The site on this target poses a mixed chemical problem. Nonpolar side chains (Leu3, Ala70, Ile71, Met74, Phe78) lie among charged ones: Arg4, Arg67 and Lys87 are basic, while Asp64, Asp68 and Glu106 are acidic. A binder has to cover the greasy parts without stranding polar groups, and has to meet each charge with its opposite. The target is a TIGR04076 family protein from the Asgard group, and the binder is a 91-residue minibinder.

Target sequence: MNLRAKIKITVQKKFSSKDVLGHYFKFPSGKEMKDCLIIKEGQEFIVEDELTMPEGFCRWAWVDIYRDVAILTMGGDFASGDLAGLKYSACSDGLKPVVFKLERIEE

Starting binder sequence: GRPKYTPDELLKFLSSNPNIKVIDPKEIKTLKDFEKLVDKILAEYPGAKKPVSVGSFILNGKPYNMLFAKVLDDGNKLVPEYVAIIPADDN

Co-folded model of the target and the binder:
Amino acid sequence: MNLRAKIKITVQKKFSSKDVLGHYFKFPSGKEMKDCLIIKEGQEFIVEDELTMPEGFCRWAWVDIYRDVAILTMGGDFASGDLAGLKYSACSDGLKPVVFKLERIEE
Amino acid sequence: GRPKYTPDELLKFLSSNPNIKVIDPKEIKTLKDFEKLVDKILAEYPGAKKPVSVGSFILNGKPYNMLFAKVLDDGNKLVPEYVAIIPADDN
Repeated sequence: MNLRAKIKITVQKKFSSKDVLGHYFKFPSGKEMKDCLIIKEGQEFIVEDELTMPEGFCRWAWVDIYRDVAILTMGGDFASGDLAGLKYSACSDGLKPVVFKLERIEE
Repeated sequence: GRPKYTPDELLKFLSSNPNIKVIDPKEIKTLKDFEKLVDKILAEYPGAKKPVSVGSFILNGKPYNMLFAKVLDDGNKLVPEYVAIIPADDN
């Protein structure tokens, strides 16, 4: 039984290392760093009544956003009015950042 | 509707993440209290950088600040994250 609100996480925008640097970053192996291959723009994830990383989500990004998820699911807001129940959060990967839309689902 | 939750219940919920160390709200009343705690923690991790972050939010019509510190060692590995909540009207 869900005593807390579900949170929908939408991958709002992905940036590549080229977007950030003007050229692709190269690993020591010589491989170019592109954008995140794990998640895609527009992909949605649902956080149920637990503070658990959804299947398929990025662990690094989860560490950056889980506090925002916890606040939202327990009825907290980051702004009033039309922005209540919403937060735009980002992962801290400075070479291929991802912006997420966090949305409290009112059912 | 859903139950209304307190700041203490929010901290307990956060502690379900095994990488989170929630600070007893009786021990942290101000941002300065939290900064002193983080300074002690940083002494244990040579080369560690990066201090306190503050996230403001509203819960049940009252404003709060969530205080948190992600401490990275000199290998950039994550160590336990420390979290506290204080009222926003008393920095």

Every structure and outcome here is computed, not measured: each effect on binding is a call made from how a structure prediction model scores the interface. Whether any of these designs binds in reality is unknown.

In the starting model, binder helix 1 lays Leu10, Phe13 and Leu14 over the target's helical surface around Tyr66, Ala70 and Met74. Binder Arg2 and Tyr5 reach the target's Leu3-Arg4-Ala5 stretch, Phe57 covers Ile71 and Phe78, and Glu81 pairs with Arg67. This design is the first baseline; each mutant is compared with the baseline of its moment.

## Mutant 1: Leu10 to Thr, Asn17 to Val

This double swap ranks lower than the baseline, which stays in place. In the baseline, helix residue Leu10 packs against target Ala70, Ile71 and Met74, while loop residue Asn17 only grazes Tyr66. The mutant's interface is not placed reliably enough to read new contacts. Thr is smaller and more polar than Leu, which probably suits this nonpolar patch less well, though the share of each swap is unknown.

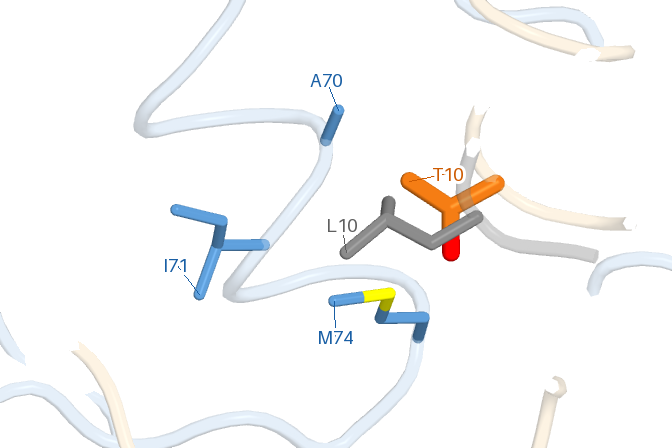
Binder Leu10 to Thr, with the old side chain in gray, the new one in orange and target residues Ala70, Ile71 and Met74 in blue. In every panel, a dashed line is a polar contact in that particular model; the text follows the consensus of the predictions, so the two can differ.

## Mutant 2: Arg2 to Tyr, Glu81 to Lys

The pair is expected to hurt binding, and the baseline is kept. Arg2 lies along target Leu3, Arg4 and Ala5, hydrogen-bonds to the backbone of Ile105 and forms a salt bridge with Glu106. Glu81, on strand 4, hydrogen-bonds to Tyr66 and forms a salt bridge with Arg67. Neither new side chain has a trustworthy position. A likely reason is charge: Tyr cannot pair with Glu106, and Lys would meet Arg67 with a like charge.

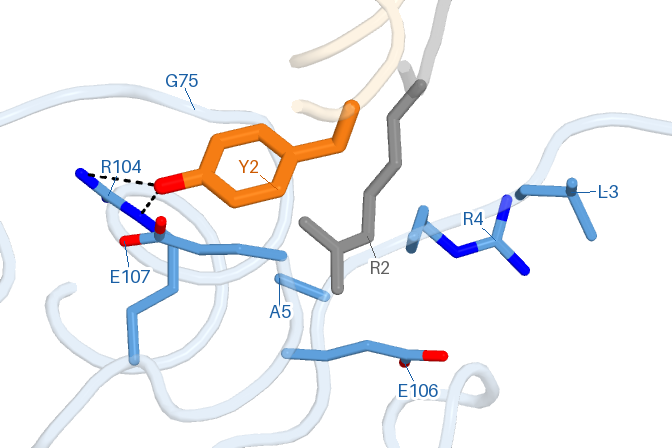
Binder Arg2 to Tyr, shown with target Leu3, Arg4, Ala5, Gly75, Arg104, Glu106 and Glu107.

## Mutant 3: Tyr5 to Val, Phe68 to Asp

Together these swaps make a poorer predicted binder, so the baseline again stands. Tyr5 hydrogen-bonds to the backbone of target Leu3 and rests on Arg4 and Met74; strand residue Phe68 packs on Arg67. The mutant's contacts cannot be read with confidence. Val has no side-chain group to hydrogen-bond with, which may explain part of the loss. Asp68 could in principle attract Arg67, but the pairing does not show whether it helps or harms.

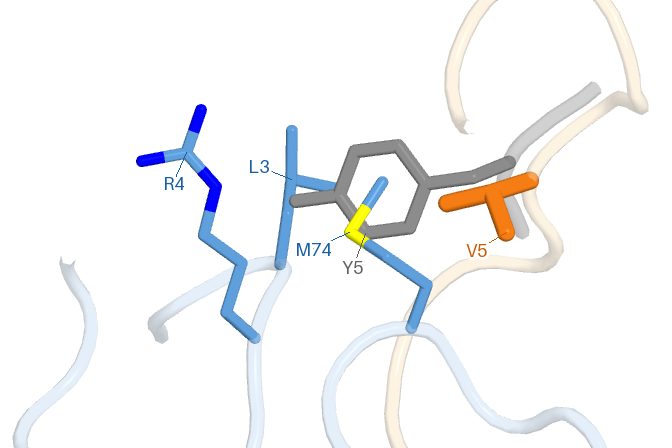
Binder Tyr5 to Val, beside target Leu3, Arg4 and Met74.

## Mutant 4: Phe68 to Tyr, Leu78 to Phe

This mutant ranks higher and becomes the new baseline. Tyr68 still packs on target Arg67, as Phe68 did, and binder residue 78 has no steady target contact before or after. Elsewhere, Glu81 now also packs on Arg67, while Arg2 loses its salt bridge with Glu106. Tyr keeps the aromatic ring and adds a polar group, which may suit a charged neighbor, but the contacts do not settle which swap brings the gain.

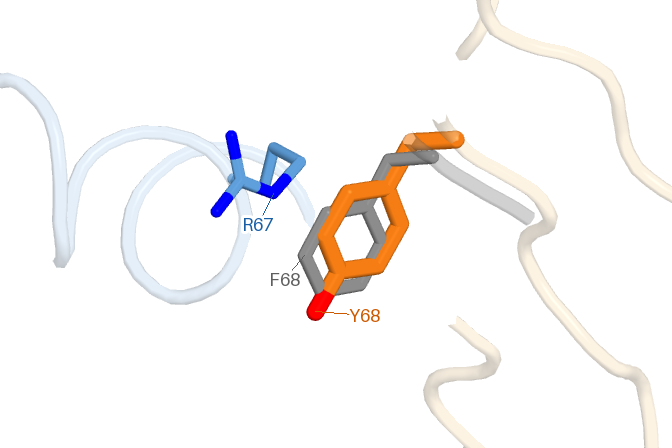
Binder Phe68 to Tyr against target Arg67.

## Mutant 5: Glu9 to Arg, Leu14 to Ile

The result is a far poorer predicted binder, and the baseline carries on. Leu14 packs on target Tyr66, Arg67 and Ala70 from the middle of helix 1; Glu9 has only a marginal contact with Met74. Neither replacement is placed convincingly. Ile is as greasy as Leu but differently branched, so shape could matter here, yet the charge reversal at position 9 may be equally to blame.

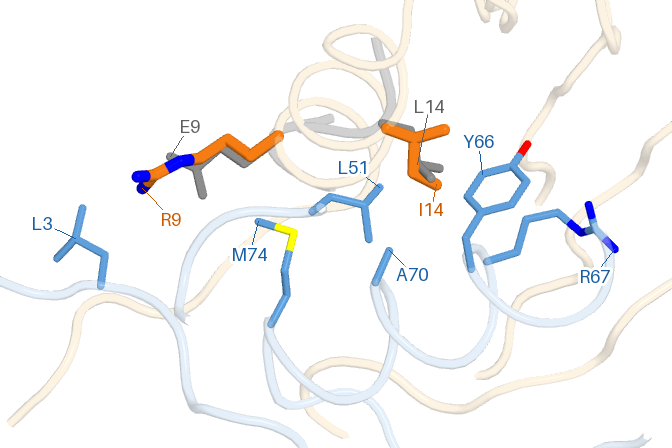
Binder Leu14 to Ile and Glu9 to Arg, with target Leu3, Leu51, Tyr66, Arg67, Ala70 and Met74.

## Mutant 6: Glu9 to Arg, Ile20 to Arg

Here too the swaps are expected to hurt badly, leaving the baseline unchanged. Ile20, on strand 1, packs on target Tyr66, and Glu9 sits at the edge of Met74. The model gives no dependable view of either Arg. Putting a charge where a nonpolar side chain met an aromatic ring is a plausible cost, though position 9 changes at the same time.

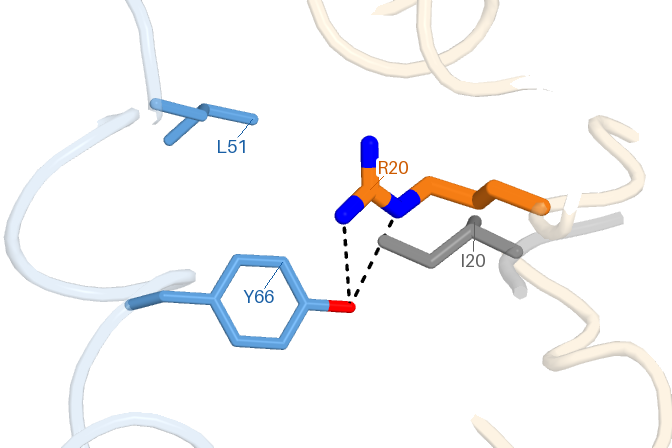
Binder Ile20 to Arg near target Leu51 and Tyr66.

## Mutant 7: Glu9 to Leu, Ile58 to Gln

This combination ranks far lower, and the baseline holds. Ile58, on strand 2, joins target Asp77 through a hydrogen bond between the two backbones. A side-chain swap need not remove that bond, and Glu9 contributes little direct contact, so the baseline contacts do not explain so large a drop. The mutant's own interface is too uncertain to add an answer.

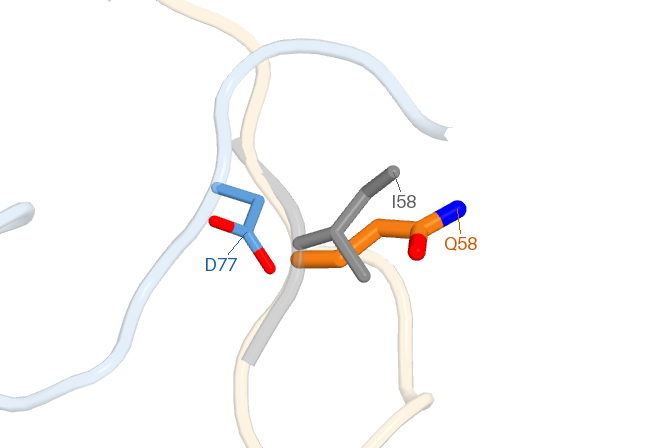
Binder Ile58 to Gln, with target Asp77.

## Mutant 8: Phe13 to Tyr, Glu81 to Ile

As a predicted binder this mutant is much poorer, and it is set aside. Phe13 has the broadest packing on helix 1, touching target Arg4, Glu50, Leu51, Ala70, Thr73 and Met74. Glu81 holds its hydrogen bond to Tyr66 and its salt bridge with Arg67. No new contacts can be assigned securely. Ile cannot replace the charge of Glu, a probable part of the loss; what Tyr13 does alone stays open.

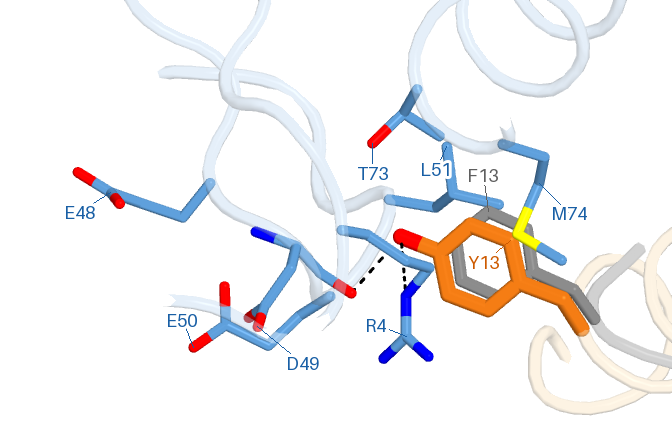
Binder Phe13 to Tyr, surrounded by target Arg4, Glu48, Asp49, Glu50, Leu51, Thr73 and Met74.

## Mutant 9: Gly55 to Lys

The single swap is expected to help, and it sets the new baseline. Gly55, on strand 2, has no steady target contact. Lys55 packs on target Asp68 and Phe78 and forms a salt bridge with Asp68, although it also comes near the like charge of Lys87. Arg2 regains its salt bridge with Glu106. The new pairing of opposite charges likely outweighs the nearby repulsion.

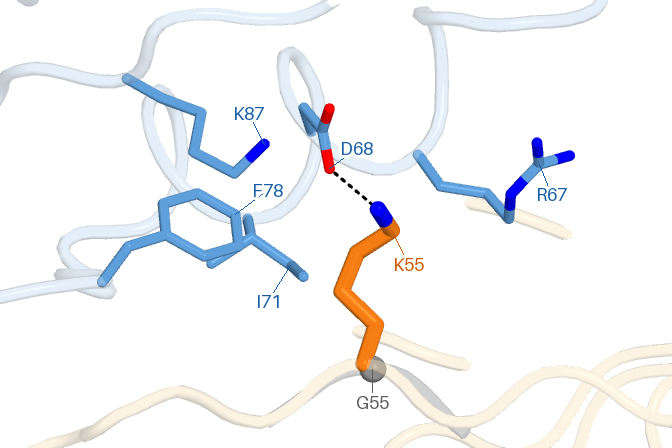
Binder Gly55 to Lys, with target Arg67, Asp68, Ile71, Phe78 and Lys87.

## Mutant 10: Phe57 to Tyr

Tyr57 ranks far lower than Phe57, so the baseline remains. Both side chains pack on target Ile71 and Phe78, and the local contacts therefore look alike. Farther away, Arg2 no longer packs on Leu3, and Tyr5 loses its hydrogen bond to the Leu3 backbone. The added hydroxyl may be unwelcome in a nonpolar contact, but the contact list alone does not account for the size of the drop.

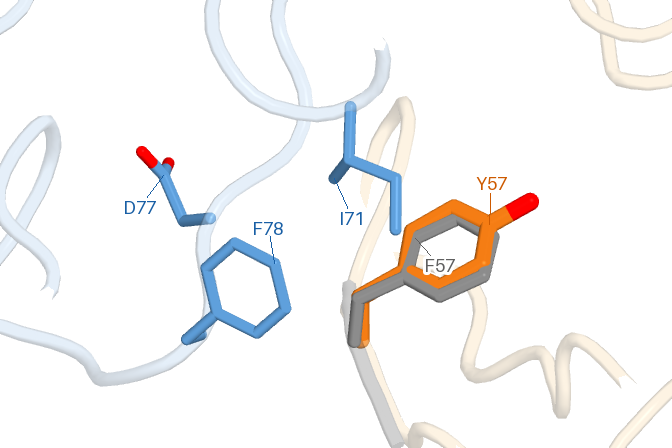
Binder Phe57 to Tyr, with target Ile71, Asp77 and Phe78.

## Mutant 11: Phe57 to Gln, Ile58 to Trp

Binding is expected to suffer greatly from this pair, and the baseline is retained. Phe57 covers target Ile71 and Phe78, while Ile58 bonds to Asp77 backbone to backbone. The mutant's interface cannot be resolved with confidence. Gln swaps an aromatic ring for a polar chain, a reasonable explanation for some of the loss, but Trp58 arrives with it and its effect cannot be separated.

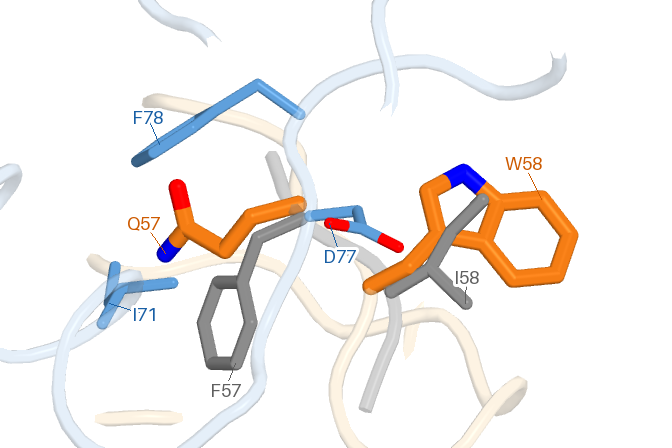
Binder Phe57 to Gln and Ile58 to Trp, with target Ile71, Asp77 and Phe78.

## Mutant 12: Leu14 to Lys

Alone, this swap gives a far poorer predicted binder, and the baseline does not move. Leu14 packs on target Tyr66 and Ala70; where Lys14 would settle is unclear. A positive charge probably fits poorly in a contact that was greasy, with Arg67 close by.

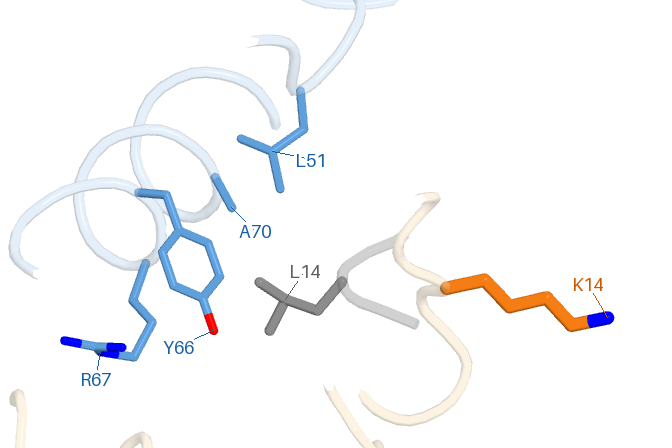
Binder Leu14 to Lys, laid onto the earlier design's pose, with target Leu51, Tyr66, Arg67 and Ala70.

## Mutant 13: Leu10 to Val, Ser56 to Pro

The two swaps leave the predicted ranking about level, and the baseline is not replaced. Val10 keeps its packing on target Met74 but no longer reaches Ala70 and Ile71, as Leu10 does. Residue 56 only skims Phe78 in either form. Val is smaller but still nonpolar, which may be why the lost contact costs so little.

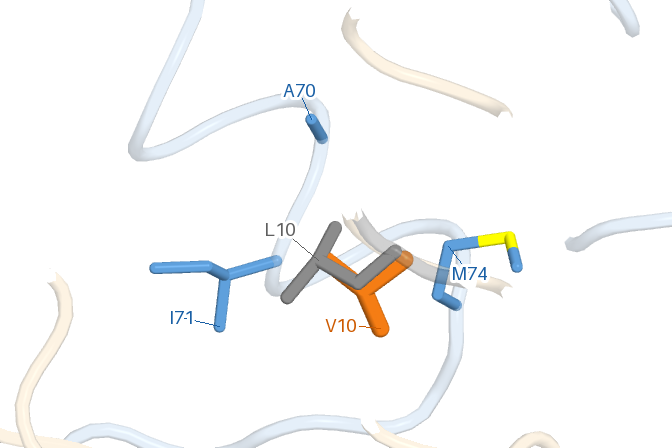
Binder Leu10 to Val, with target Ala70, Ile71 and Met74.

## Mutant 14: Pro51 to Arg, Met66 to Leu

This pair is a better predicted binder and becomes the baseline. Residue 51, on strand 2, has no steady target contact as Pro or as Arg. On strand 3, Leu66 keeps the packing on target Arg67 but gives up Met66's contact with Ile71. The listed contacts thus do not explain the gain, and neither swap can claim it.

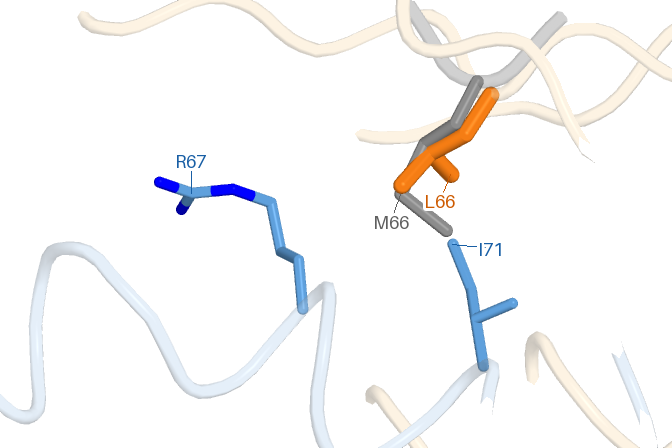
Binder Met66 to Leu, with target Arg67 and Ile71.

## Mutant 15: Phe57 to Tyr, Leu59 to Tyr

With both swaps the design ranks far lower, and the baseline stays. Phe57 packs on target Ile71 and Phe78, and Leu59 packs on Gly75; neither Tyr has a reliable placement. Phe57 to Tyr was already strongly unfavorable by itself, so this result says little about position 59.

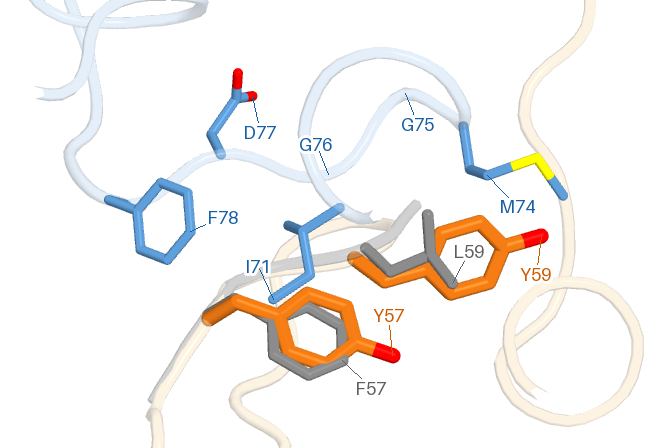
Binder Phe57 to Tyr and Leu59 to Tyr, with target Ile71, Met74, Gly75, Gly76, Asp77 and Phe78.

## Mutant 16: Phe57 to Leu

Leu57 is expected to hurt severely, and the baseline is unchanged. It still packs on target Ile71 but loses Phe78. Elsewhere, Arg2 gives up its packing on Arg4 and its hydrogen bond to the Ile105 backbone and sits near the like charge of Arg104, while Tyr5 loses its bond to the Leu3 backbone. Leu lacks the aromatic ring that met Phe78, a likely contributor.

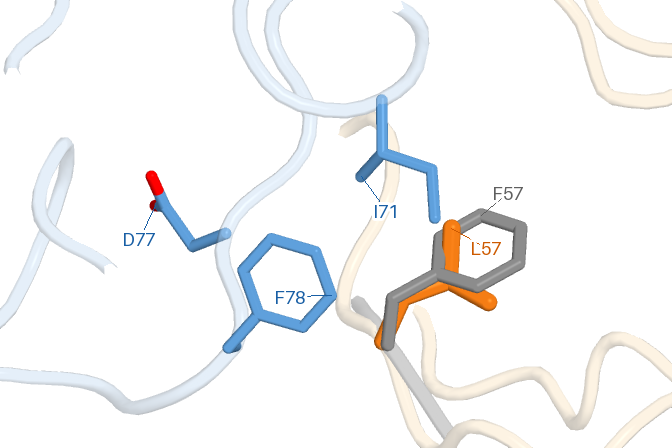
Binder Phe57 to Leu, with target Ile71, Asp77 and Phe78.

## The best design

The best design overall is the baseline set by mutant 14, carrying Lys55, Tyr68, Phe78, Arg51 and Leu66. It is predicted to be far better than the start, with a confidently modelled interface.

Final binder sequence: GRPKYTPDELLKFLSSNPNIKVIDPKEIKTLKDFEKLVDKILAEYPGAKKRVSVKSFILNGKPYNLLYAKVLDDGNKFVPEYVAIIPADDN

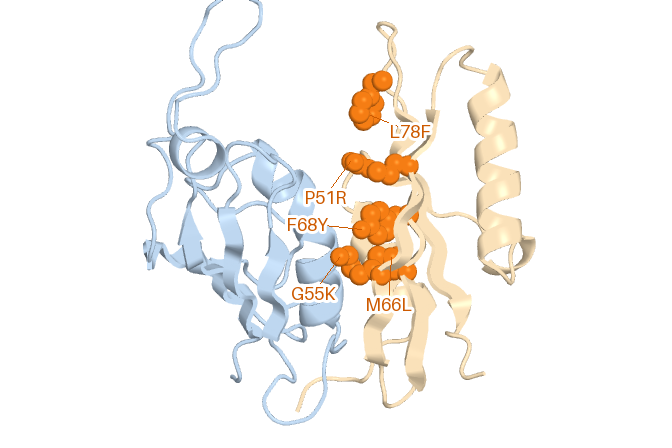
The whole final complex, with the target in pale blue, the binder in pale orange and the side chains that differ from the start as orange spheres.

## What this target wants from a binder

The predictions favor a nonpolar helix face over target Tyr66, Ala70 and Met74. Leu14 should not become Lys, and Ile there is doubtful because it was tried only alongside a change at Glu9. At position 10, Leu or Val appears acceptable, while Thr looks less suitable. Phe13 makes broad contacts, but its replacement was never tested alone.

Position 57 gives the clearest lesson: keep Phe. Tyr and Leu each fail there alone, even though Tyr preserves the local packing.

Charge should be matched to its opposite. Lys55 facing target Asp68 is the best-supported gain. An acidic Glu81 facing Arg67 and a basic Arg2 near Glu106 make sense, although their replacements were tested only in pairs. Tyr5 is worth keeping for its bond to the Leu3 backbone, with the same reservation.

Next to Arg67, Tyr68 and Leu66 both belong to improved designs, but each arrived with a partner. Changes at Glu9 and Ile58 call for caution: every mutant containing one ranks far lower, and none isolates the cause.